# Fitting a nanobody to the helices of an armadillo repeat protein

A surface that mixes exposed leucines and tyrosines with charged and amide side chains poses an awkward chemical problem: a binder has to cover the greasy patches without leaving polar groups buried and unpaired. This was the kind of site presented by an armadillo repeat-containing protein from Aegilops tauschii subsp. strangulata. All structures and outcomes here were predicted by a model, and none was measured.

Target sequence: MKDLLSSALVEYVIHVLDPANASVITQCGGIPLVVQCLSSPVKNTVNYALGALYYLCNPSTKNEILKPDVHRIIRDYSAAGAVNSSFSNLANAFLDKHVNS

Starting nanobody (VHH): QVQLVETGGGLVQAGGSLRLSCAASGSTSSILLMGWFRQAPGKEREFVATIDWNDGSTYYADSVKGRFTISRDNGKNMVYLQMHSLKPEDTAIYYCAALAVLTGRRTKLEDYWGQGTQVTVSS

Here is the predicted structure of the unmutated complex.
Amino acid sequence: MKDLLSSALVEYVIHVLDPANASVITQCGGIPLVVQCLSSPVKNTVNYALGALYYLCNPSTKNEILKPDVHRIIRDYSAAGAVNSSFSNLANAFLDKHVNS
Amino acid sequence: QVQLVETGGGLVQAGGSLRLSCAASGSTSSILLMGWFRQAPGKEREFVATIDWNDGSTYYADSVKGRFTISRDNGKNMVYLQMHSLKPEDTAIYYCAALAVLTGRRTKLEDYWGQGTQVTVSS
Repeated sequence: MKDLLSSALVEYVIHVLDPANASVITQCGGIPLVVQCLSSPVKNTVNYALGALYYLCNPSTKNEILKPDVHRIIRDYSAAGAVNSSFSNLANAFLDKHVNS
Repeated sequence: QVQLVETGGGLVQAGGSLRLSCAASGSTSSILLMGWFRQAPGKEREFVATIDWNDGSTYYADSVKGRFTISRDNGKNMVYLQMHSLKPEDTAIYYCAALAVLTGRRTKLEDYWGQGTQVTVSS
């Protein structure tokens, strides 16, 4: 299945590799869209959303991103390593940088 | 660590074709995505194309769809950008980029960038 939402999300992930683009995405209200993608049934969409949040999260955006439900979702992905190591690795990267530092 | 080296840039006439190559070396087993960005003089760096390292799914910027193809070599750490129907507005420095997950005492994501290769499309 071609996932048109995954294509747009991949552009977000790739754009946030450049800090200037990450700032633009934040100012344009892109964070809620990326957070919404964490609940996707499509594996690549979840992976790319976790990768995007790693770069989008900073002291000024942390409270917007790390609401209790989002924090729980990311911890659940972190704990799922035996089932999906890609989700667990990306979730751990997020937690290690932004929560467990 | 991952090192990226681009080759294949040059001068080409409008309507022409060019193939860029990116060689990845080092800890390449940790790569999740590879792709191409470009930066024209006086403009922000922009996304061109990416390929998922595991399943080979490809994604393109709207401005290059149908003209550019990203691919990778099976069994090698090479990514290619085949460019057709080149236009003067495609003139830019093209950068190869990779996103990797590095596991260890702490897990982190690292992005890696090549030094860039110049593509000039003359009218």

Numbering is sequential along each chain and follows no antibody scheme. At the start, the nanobody's framework lay against the target from Glu11 to Asp18, CDR1 and CDR2 gathered around target Tyr48, and CDR3 reached across target Tyr54, Tyr55 and the helix bearing Leu90. Each variant was built from and compared with the best so far, called the working design.

## Design 1: L32F and Y59F

Binder Leu32 in CDR1 rested on target Leu90, while Tyr59 in CDR2 lay against target Val10 and Tyr48. With phenylalanine at both positions, the variant ranked better and became the working design.

Phe32 added target Asn47 and Tyr48 to its contacts, and Phe59 added target Ser7. Elsewhere, binder Leu33 left target Tyr48, and binder Asp111 lost its hydrogen bond to target Tyr55. Broader packing may have outweighed those losses, but neither substitution can be credited alone.

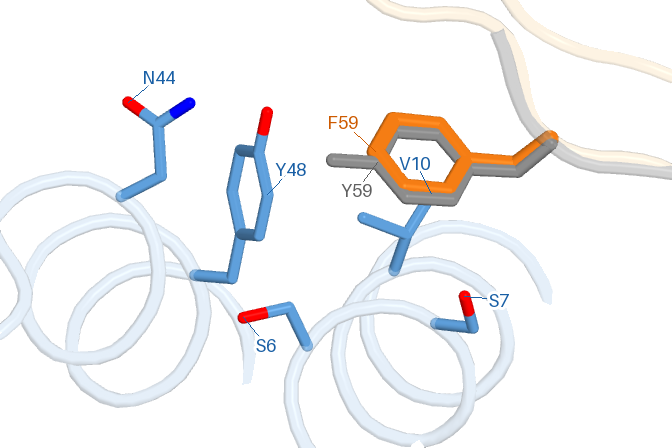
Y59F near target Ser7, Val10 and Tyr48, with the old side chain gray, the new one orange and target residues blue. Only one of the repeated predictions is pictured each time, with dashes for its possible hydrogen bonds; the text counts only contacts that most of the models share.

## Design 2: F32L and T107Q

Binder Phe32 touched target Asn47, Tyr48 and Leu90. Thr107 in CDR3 sat against target Asn89, Asn92 and Ala93, with its backbone hydrogen-bonded to Asp96. Computed binding fell sharply when both were changed, and the pair was dropped.

The nanobody could not be placed reliably, leaving no new contacts to interpret. The missing ring, the longer polar glutamine or both could have been responsible.

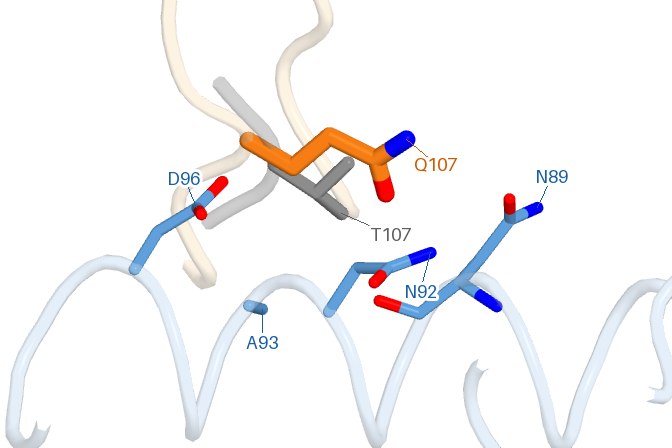
T107Q beside target Asn89, Asn92, Ala93 and Asp96.

## Design 3: L109Y

In CDR3, Leu109 nestled among target Tyr54, Tyr55 and Leu90, and its backbone hydrogen-bonded to Tyr54. Tyrosine made a far poorer predicted binder and was not kept. No trustworthy complex emerged, though a plausible inference is that the long, rigid ring did not fit the space leucine had filled.

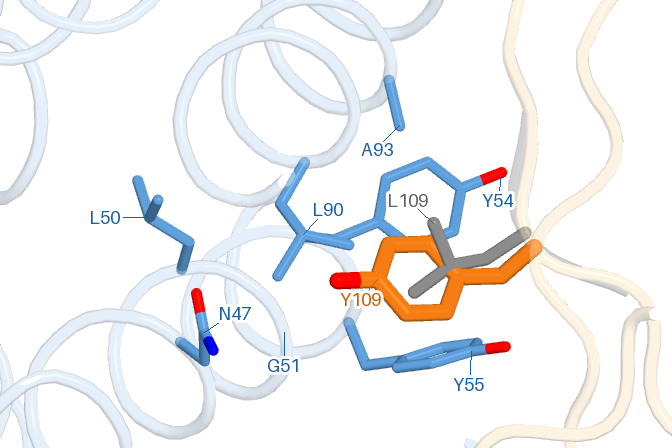
L109Y among target Gly51, Tyr54, Tyr55 and Leu90.

## Design 4: L33I and F59I

Binder Leu33 contacted target Val13, and binder Phe59 covered target Ser7, Val10 and Tyr48. The double isoleucine variant ranked about the same, so the working design stood.

Ile33 met target Tyr48, while Ile59 kept target Val10 and Tyr48 but lost Ser7. Among other shifts, binder Ser57 gained a hydrogen bond to target Asn44. Both positions stayed hydrophobic, which may have sufficed, although opposing effects could also have cancelled.

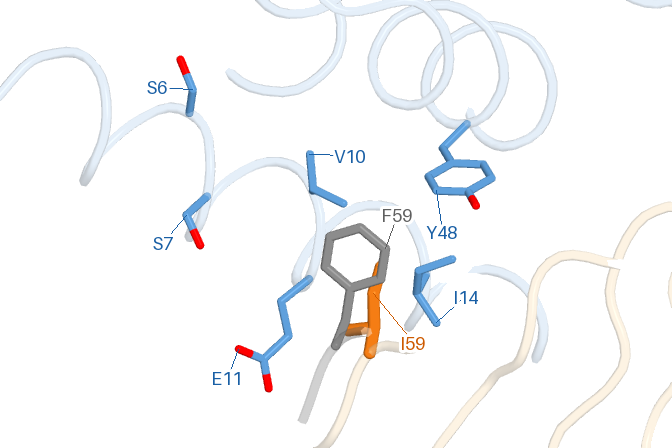
F59I near target Ser7, Val10, Ile14 and Tyr48.

## Design 5: F32Y

This substitution added a hydroxyl to binder Phe32, whose ring lay against target Asn47, Tyr48 and Leu90. Computed binding went up, and Tyr32 was carried forward.

The ring still touched target Tyr48 and Leu90, and the residue now hydrogen-bonded to the backbone of Asn47. Binder Thr107 lost contact with target Asn89. Tyrosine probably helped by offering a partner to a backbone polar group while preserving aromatic packing.

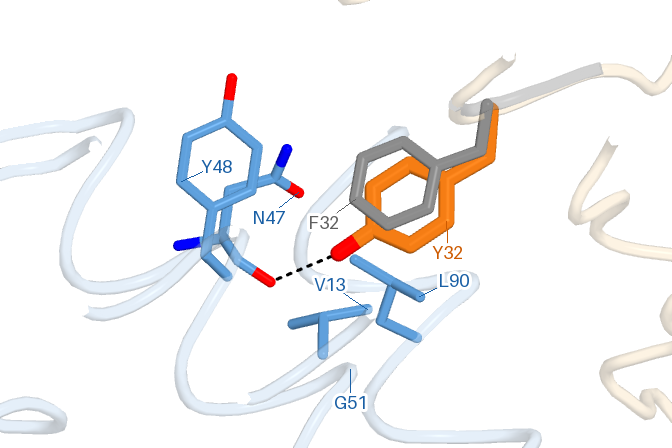
F32Y with target Asn47, Tyr48 and Leu90.

## Design 6: L109E

Glutamate replaced binder Leu109, which leaned on target Tyr54, Tyr55 and Leu90. The change was predicted to be very harmful and was discarded. The model gave no dependable binding geometry. A carboxylate is costly to strip of water, and these neighbours presumably offered too little in return.

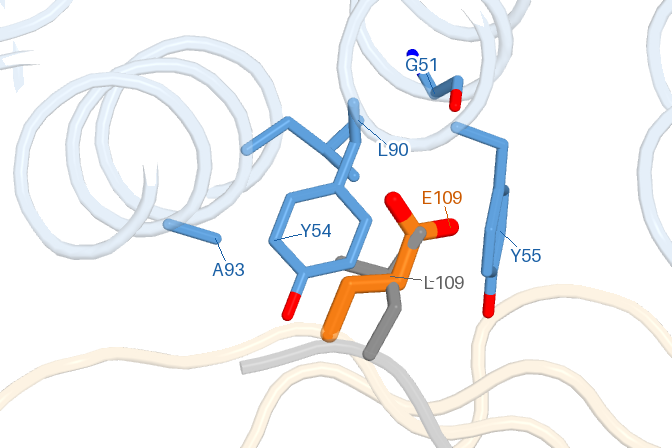
L109E facing target Tyr54, Tyr55, Leu90 and Ala93.

## Design 7: L99W

Leu99 in CDR3 touched target Tyr55. With tryptophan there, the nanobody was expected to be a stronger binder, and it became the working design.

Trp99 lay against target Leu17 and hydrogen-bonded to its backbone. An indole combines a broad hydrophobic face with an NH donor, which likely suited this spot. The rest of the interface also shifted: binder Phe59 reached target Ile14, binder Leu109 reached target Gly51, and binder Asp62 made a backbone hydrogen bond to target Glu11. Binder Tyr32, however, lost its bond to target Asn47.

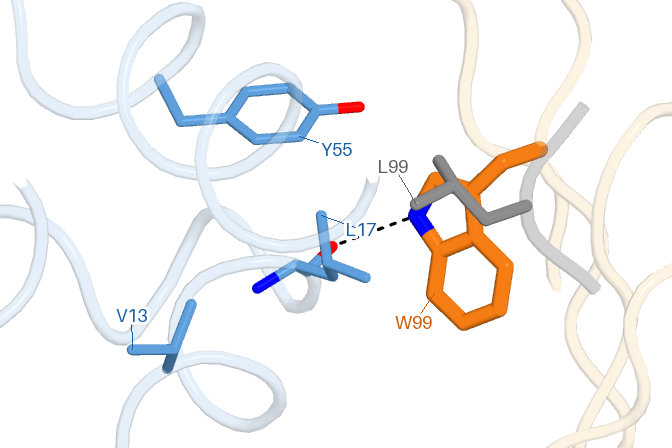
L99W near target Val13, Leu17 and Tyr55.

## Design 8: W99F

Binder Trp99, with its packing and hydrogen bond at target Leu17, was exchanged for phenylalanine. This ranked worse, so tryptophan stayed.

Phe99 still touched target Leu17 but had no side-chain donor for its backbone. Peripheral contacts came and went, including the loss of binder Val101 against target Leu90. Since both leucine and phenylalanine trailed tryptophan, the indole's NH, its larger size or both seemed to matter.

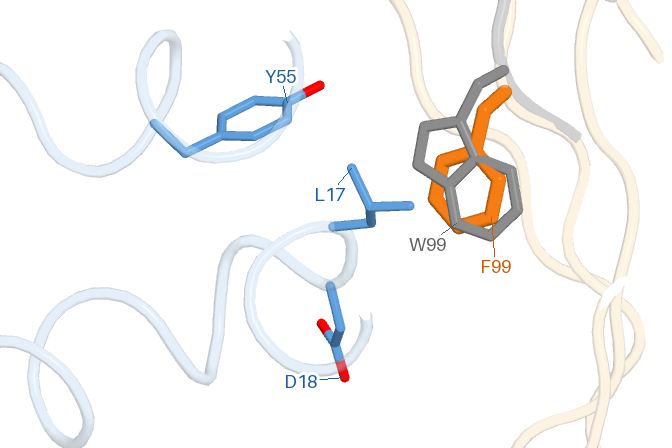
W99F beside target Leu17, Asp18 and Tyr55.

## Design 9: T107L

Binder Thr107 rested on target Asn92 and Ala93 and bonded through its backbone to Asp96. Leucine left computed binding essentially unchanged and was not adopted. It preserved those contacts and added target Asn89. A backbone hydrogen bond needs no particular side chain, which may explain the tolerance.

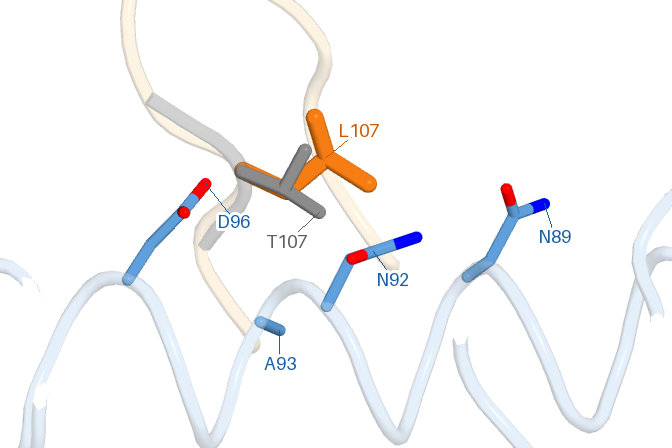
T107L against target Asn89, Asn92, Ala93 and Asp96.

## Design 10: T107V

Valine swapped a methyl for the hydroxyl of binder Thr107, next to target Asn92, Ala93 and Asp96. The substitution was predicted to be harmless but offered no gain, and threonine remained. Val107 made the same contacts, including the backbone bond. Because the two residues are nearly identical in shape, this suggested that the hydroxyl contributed little.

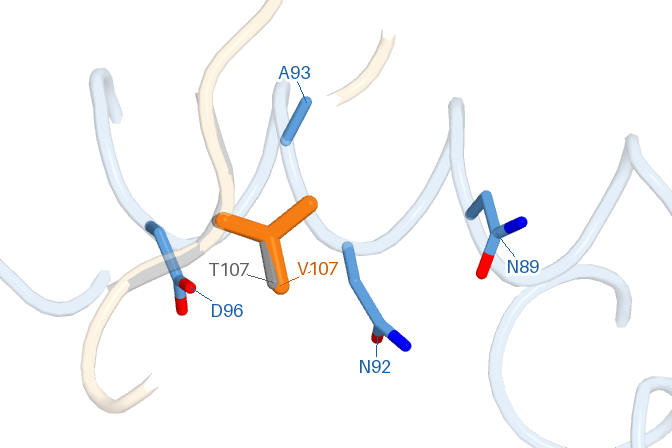
T107V alongside target Asn89, Asn92, Ala93 and Asp96.

## Design 11: D55N

Asp55 in CDR2 formed a salt bridge with target Lys43. Its neutral counterpart, asparagine, ranked about level and was not taken up. Asn55 lost the bridge and only grazed target Asn44. Salt bridges often yield little net benefit because water solvates the separate charges well, and that may have applied here.

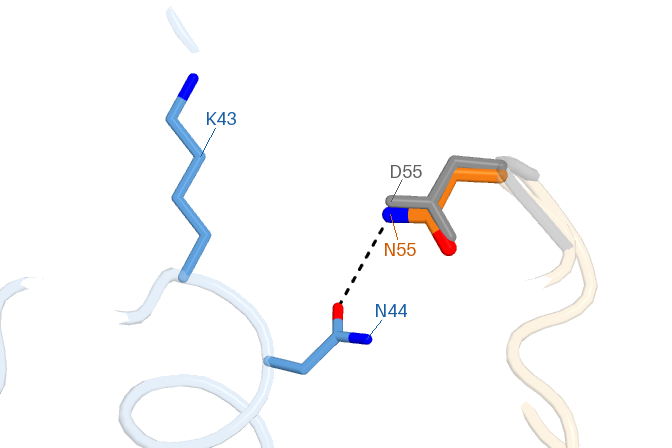
D55N near target Lys43 and Asn44.

## Design 12: T103W

Thr103 in CDR3 made only glancing contact with target Asn89. Computed binding went down with tryptophan, and the substitution was rejected. Despite its size, Trp103 found no consistent partner on the target. The contacts did not explain the decline, though an effect on loop shape was possible.

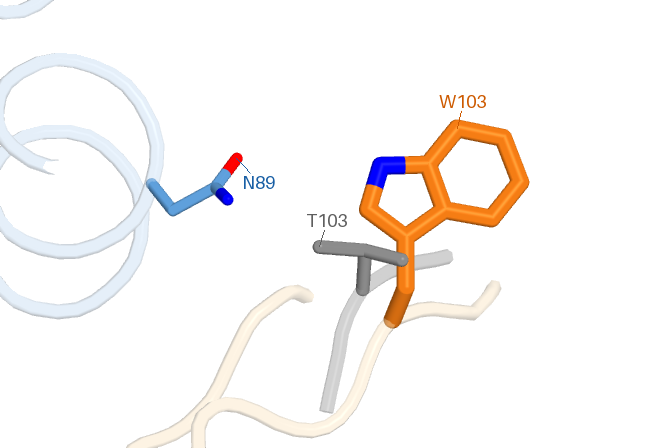
T103W with target Asn89.

## Design 13: L109E

Glutamate was now tried in the Trp99 background, where binder Leu109 contacted target Gly51, Tyr54, Tyr55 and Leu90. The result was a poorer predicted binder, so leucine was retained.

Glu109 stayed against target Gly51, Tyr54 and Tyr55, but lost Leu90 and the backbone hydrogen bond to Tyr54. Binder Trp99 gained contact with target Tyr55. Glutamate's methylenes apparently reproduced some of leucine's packing while bringing a charge into unsuitable surroundings.

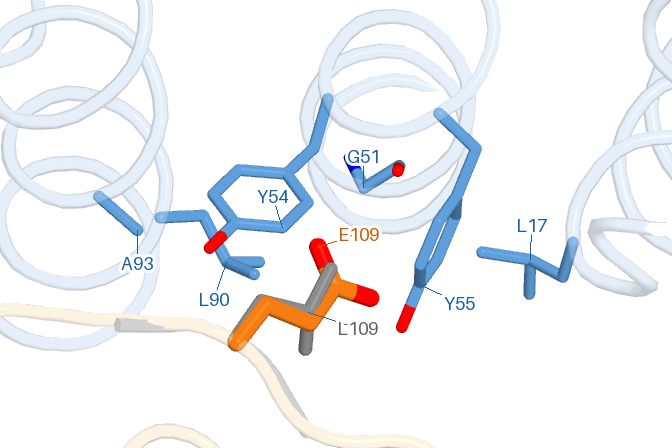
L109E among target Gly51, Tyr54, Tyr55 and Leu90.

## Design 14: D55T

Threonine took the place of binder Asp55, the salt-bridge partner of target Lys43. The ranking hardly moved, and the working design was unchanged. Thr55 had no persistent contact with the target. Together with the asparagine result, this implied that the charge pair was dispensable.

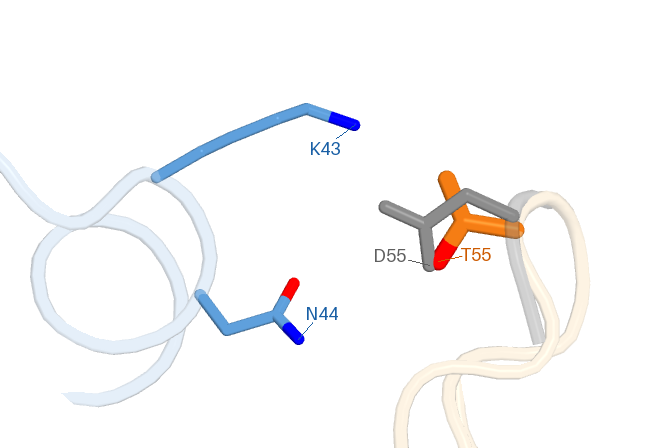
D55T beside target Lys43 and Asn44.

## Design 15: V101H

Val101 in CDR3 sat against target Asn89 and Leu90. The histidine variant was expected to be a much weaker binder and was set aside. Its position on the target was too uncertain to read contacts from. A larger, polar ring may have been hard to accommodate against the helix, but a single substitution could not separate size from polarity.

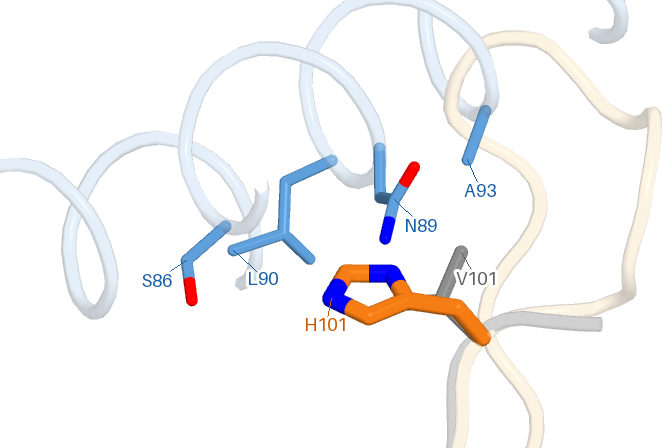
V101H, laid onto the earlier design's pose, near target Ser86, Asn89, Leu90 and Ala93.

## Design 16: D111L

Asp111 in CDR3 touched target Pro19 and Tyr55 and hydrogen-bonded to the latter. Leucine was predicted to be neither helpful nor harmful, and aspartate stayed. Leu111 kept only the contact with target Pro19. The hydrogen bond may have been worth little more than the cost of partly drying the carboxylate.

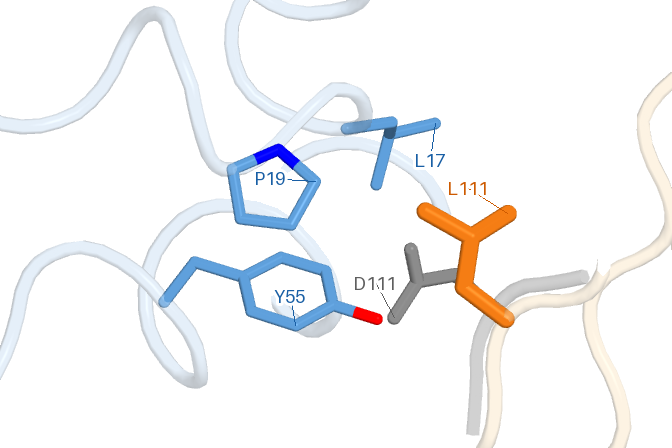
D111L with target Leu17, Pro19 and Tyr55.

## Design 17: L109Y

With Trp99 present, tyrosine again replaced binder Leu109 amid target Gly51, Tyr54, Tyr55 and Leu90. It ranked far worse and was not carried forward.

Tyr109 reached target Tyr54, Tyr55 and Leu90, but lost Gly51 and the backbone bond to Tyr54. Glycine can leave a shallow hollow on a helix, and the ring probably could not settle there as leucine had, displacing the loop backbone.

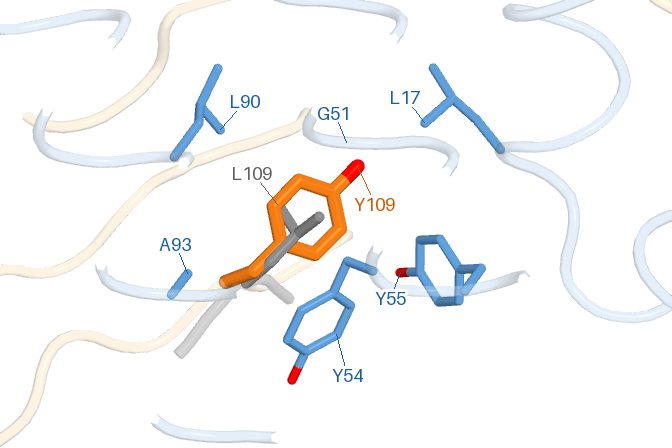
L109Y surrounded by target Gly51, Tyr54, Tyr55 and Leu90.

## Design 18: D52T

Asp52 in CDR2 lay against target Asn44. Computed binding held about steady with threonine, which was not adopted. Thr52 merely brushed the same asparagine, suggesting that neither this contact nor the negative charge carried much weight.

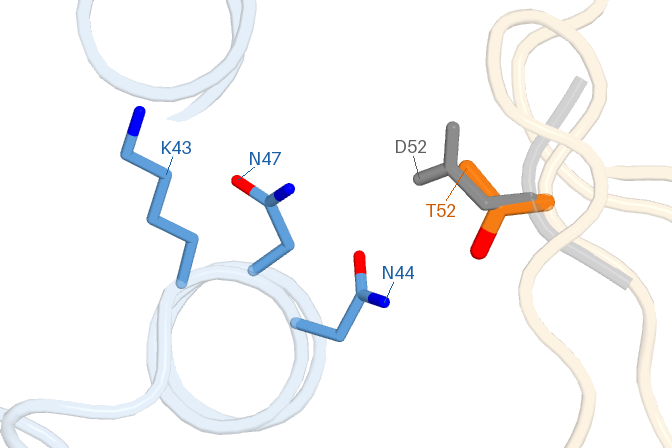
D52T near target Lys43, Asn44 and Asn47.

## The final design

Design 7 was the best overall. It carried L32Y, Y59F and L99W relative to the starting nanobody, ranked far better than that start, and had a confidently predicted interface.

Final sequence: QVQLVETGGGLVQAGGSLRLSCAASGSTSSIYLMGWFRQAPGKEREFVATIDWNDGSTFYADSVKGRFTISRDNGKNMVYLQMHSLKPEDTAIYYCAAWAVLTGRRTKLEDYWGQGTQVTVSS

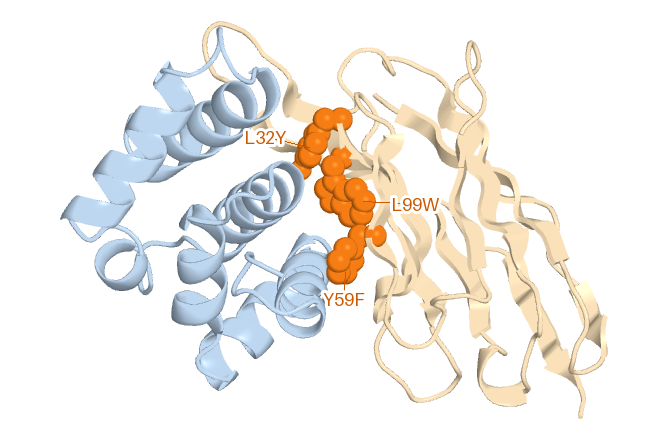
The whole final complex, with the target pale blue, the binder pale orange and side chains that differ from the start as orange spheres.

## What this target wants from a binder

The predictions favored large aromatics with a hydrogen-bond donor at two binder positions: tryptophan at 99, against target Leu17, and tyrosine at 32, against target Leu90. The tyrosine's hydrogen bond was absent from the final model, so the reason for that preference was less certain. Phenylalanine at binder position 59 covered the target helix from Ser7 to Ile14, though it was never tested alone. Framework Phe47 and Arg45 met target Ile14 and Asp18, respectively, but were never varied.

Elsewhere in CDR3, the predictions favored compact aliphatic side chains: Leu109 over target Gly51 and between Tyr54, Tyr55 and Leu90, and Val101 beside target Asn89 and Leu90. Binder position 107 accepted threonine, valine or leucine with its backbone bond to target Asp96 intact, and the binder's aspartates at 52, 55 and 111 were individually replaceable.

The choices to avoid, by these predictions, were glutamate or tyrosine at binder position 109, histidine at 101, tryptophan at 103, a return to leucine or a switch to phenylalanine at 99, and Leu32 combined with Gln107.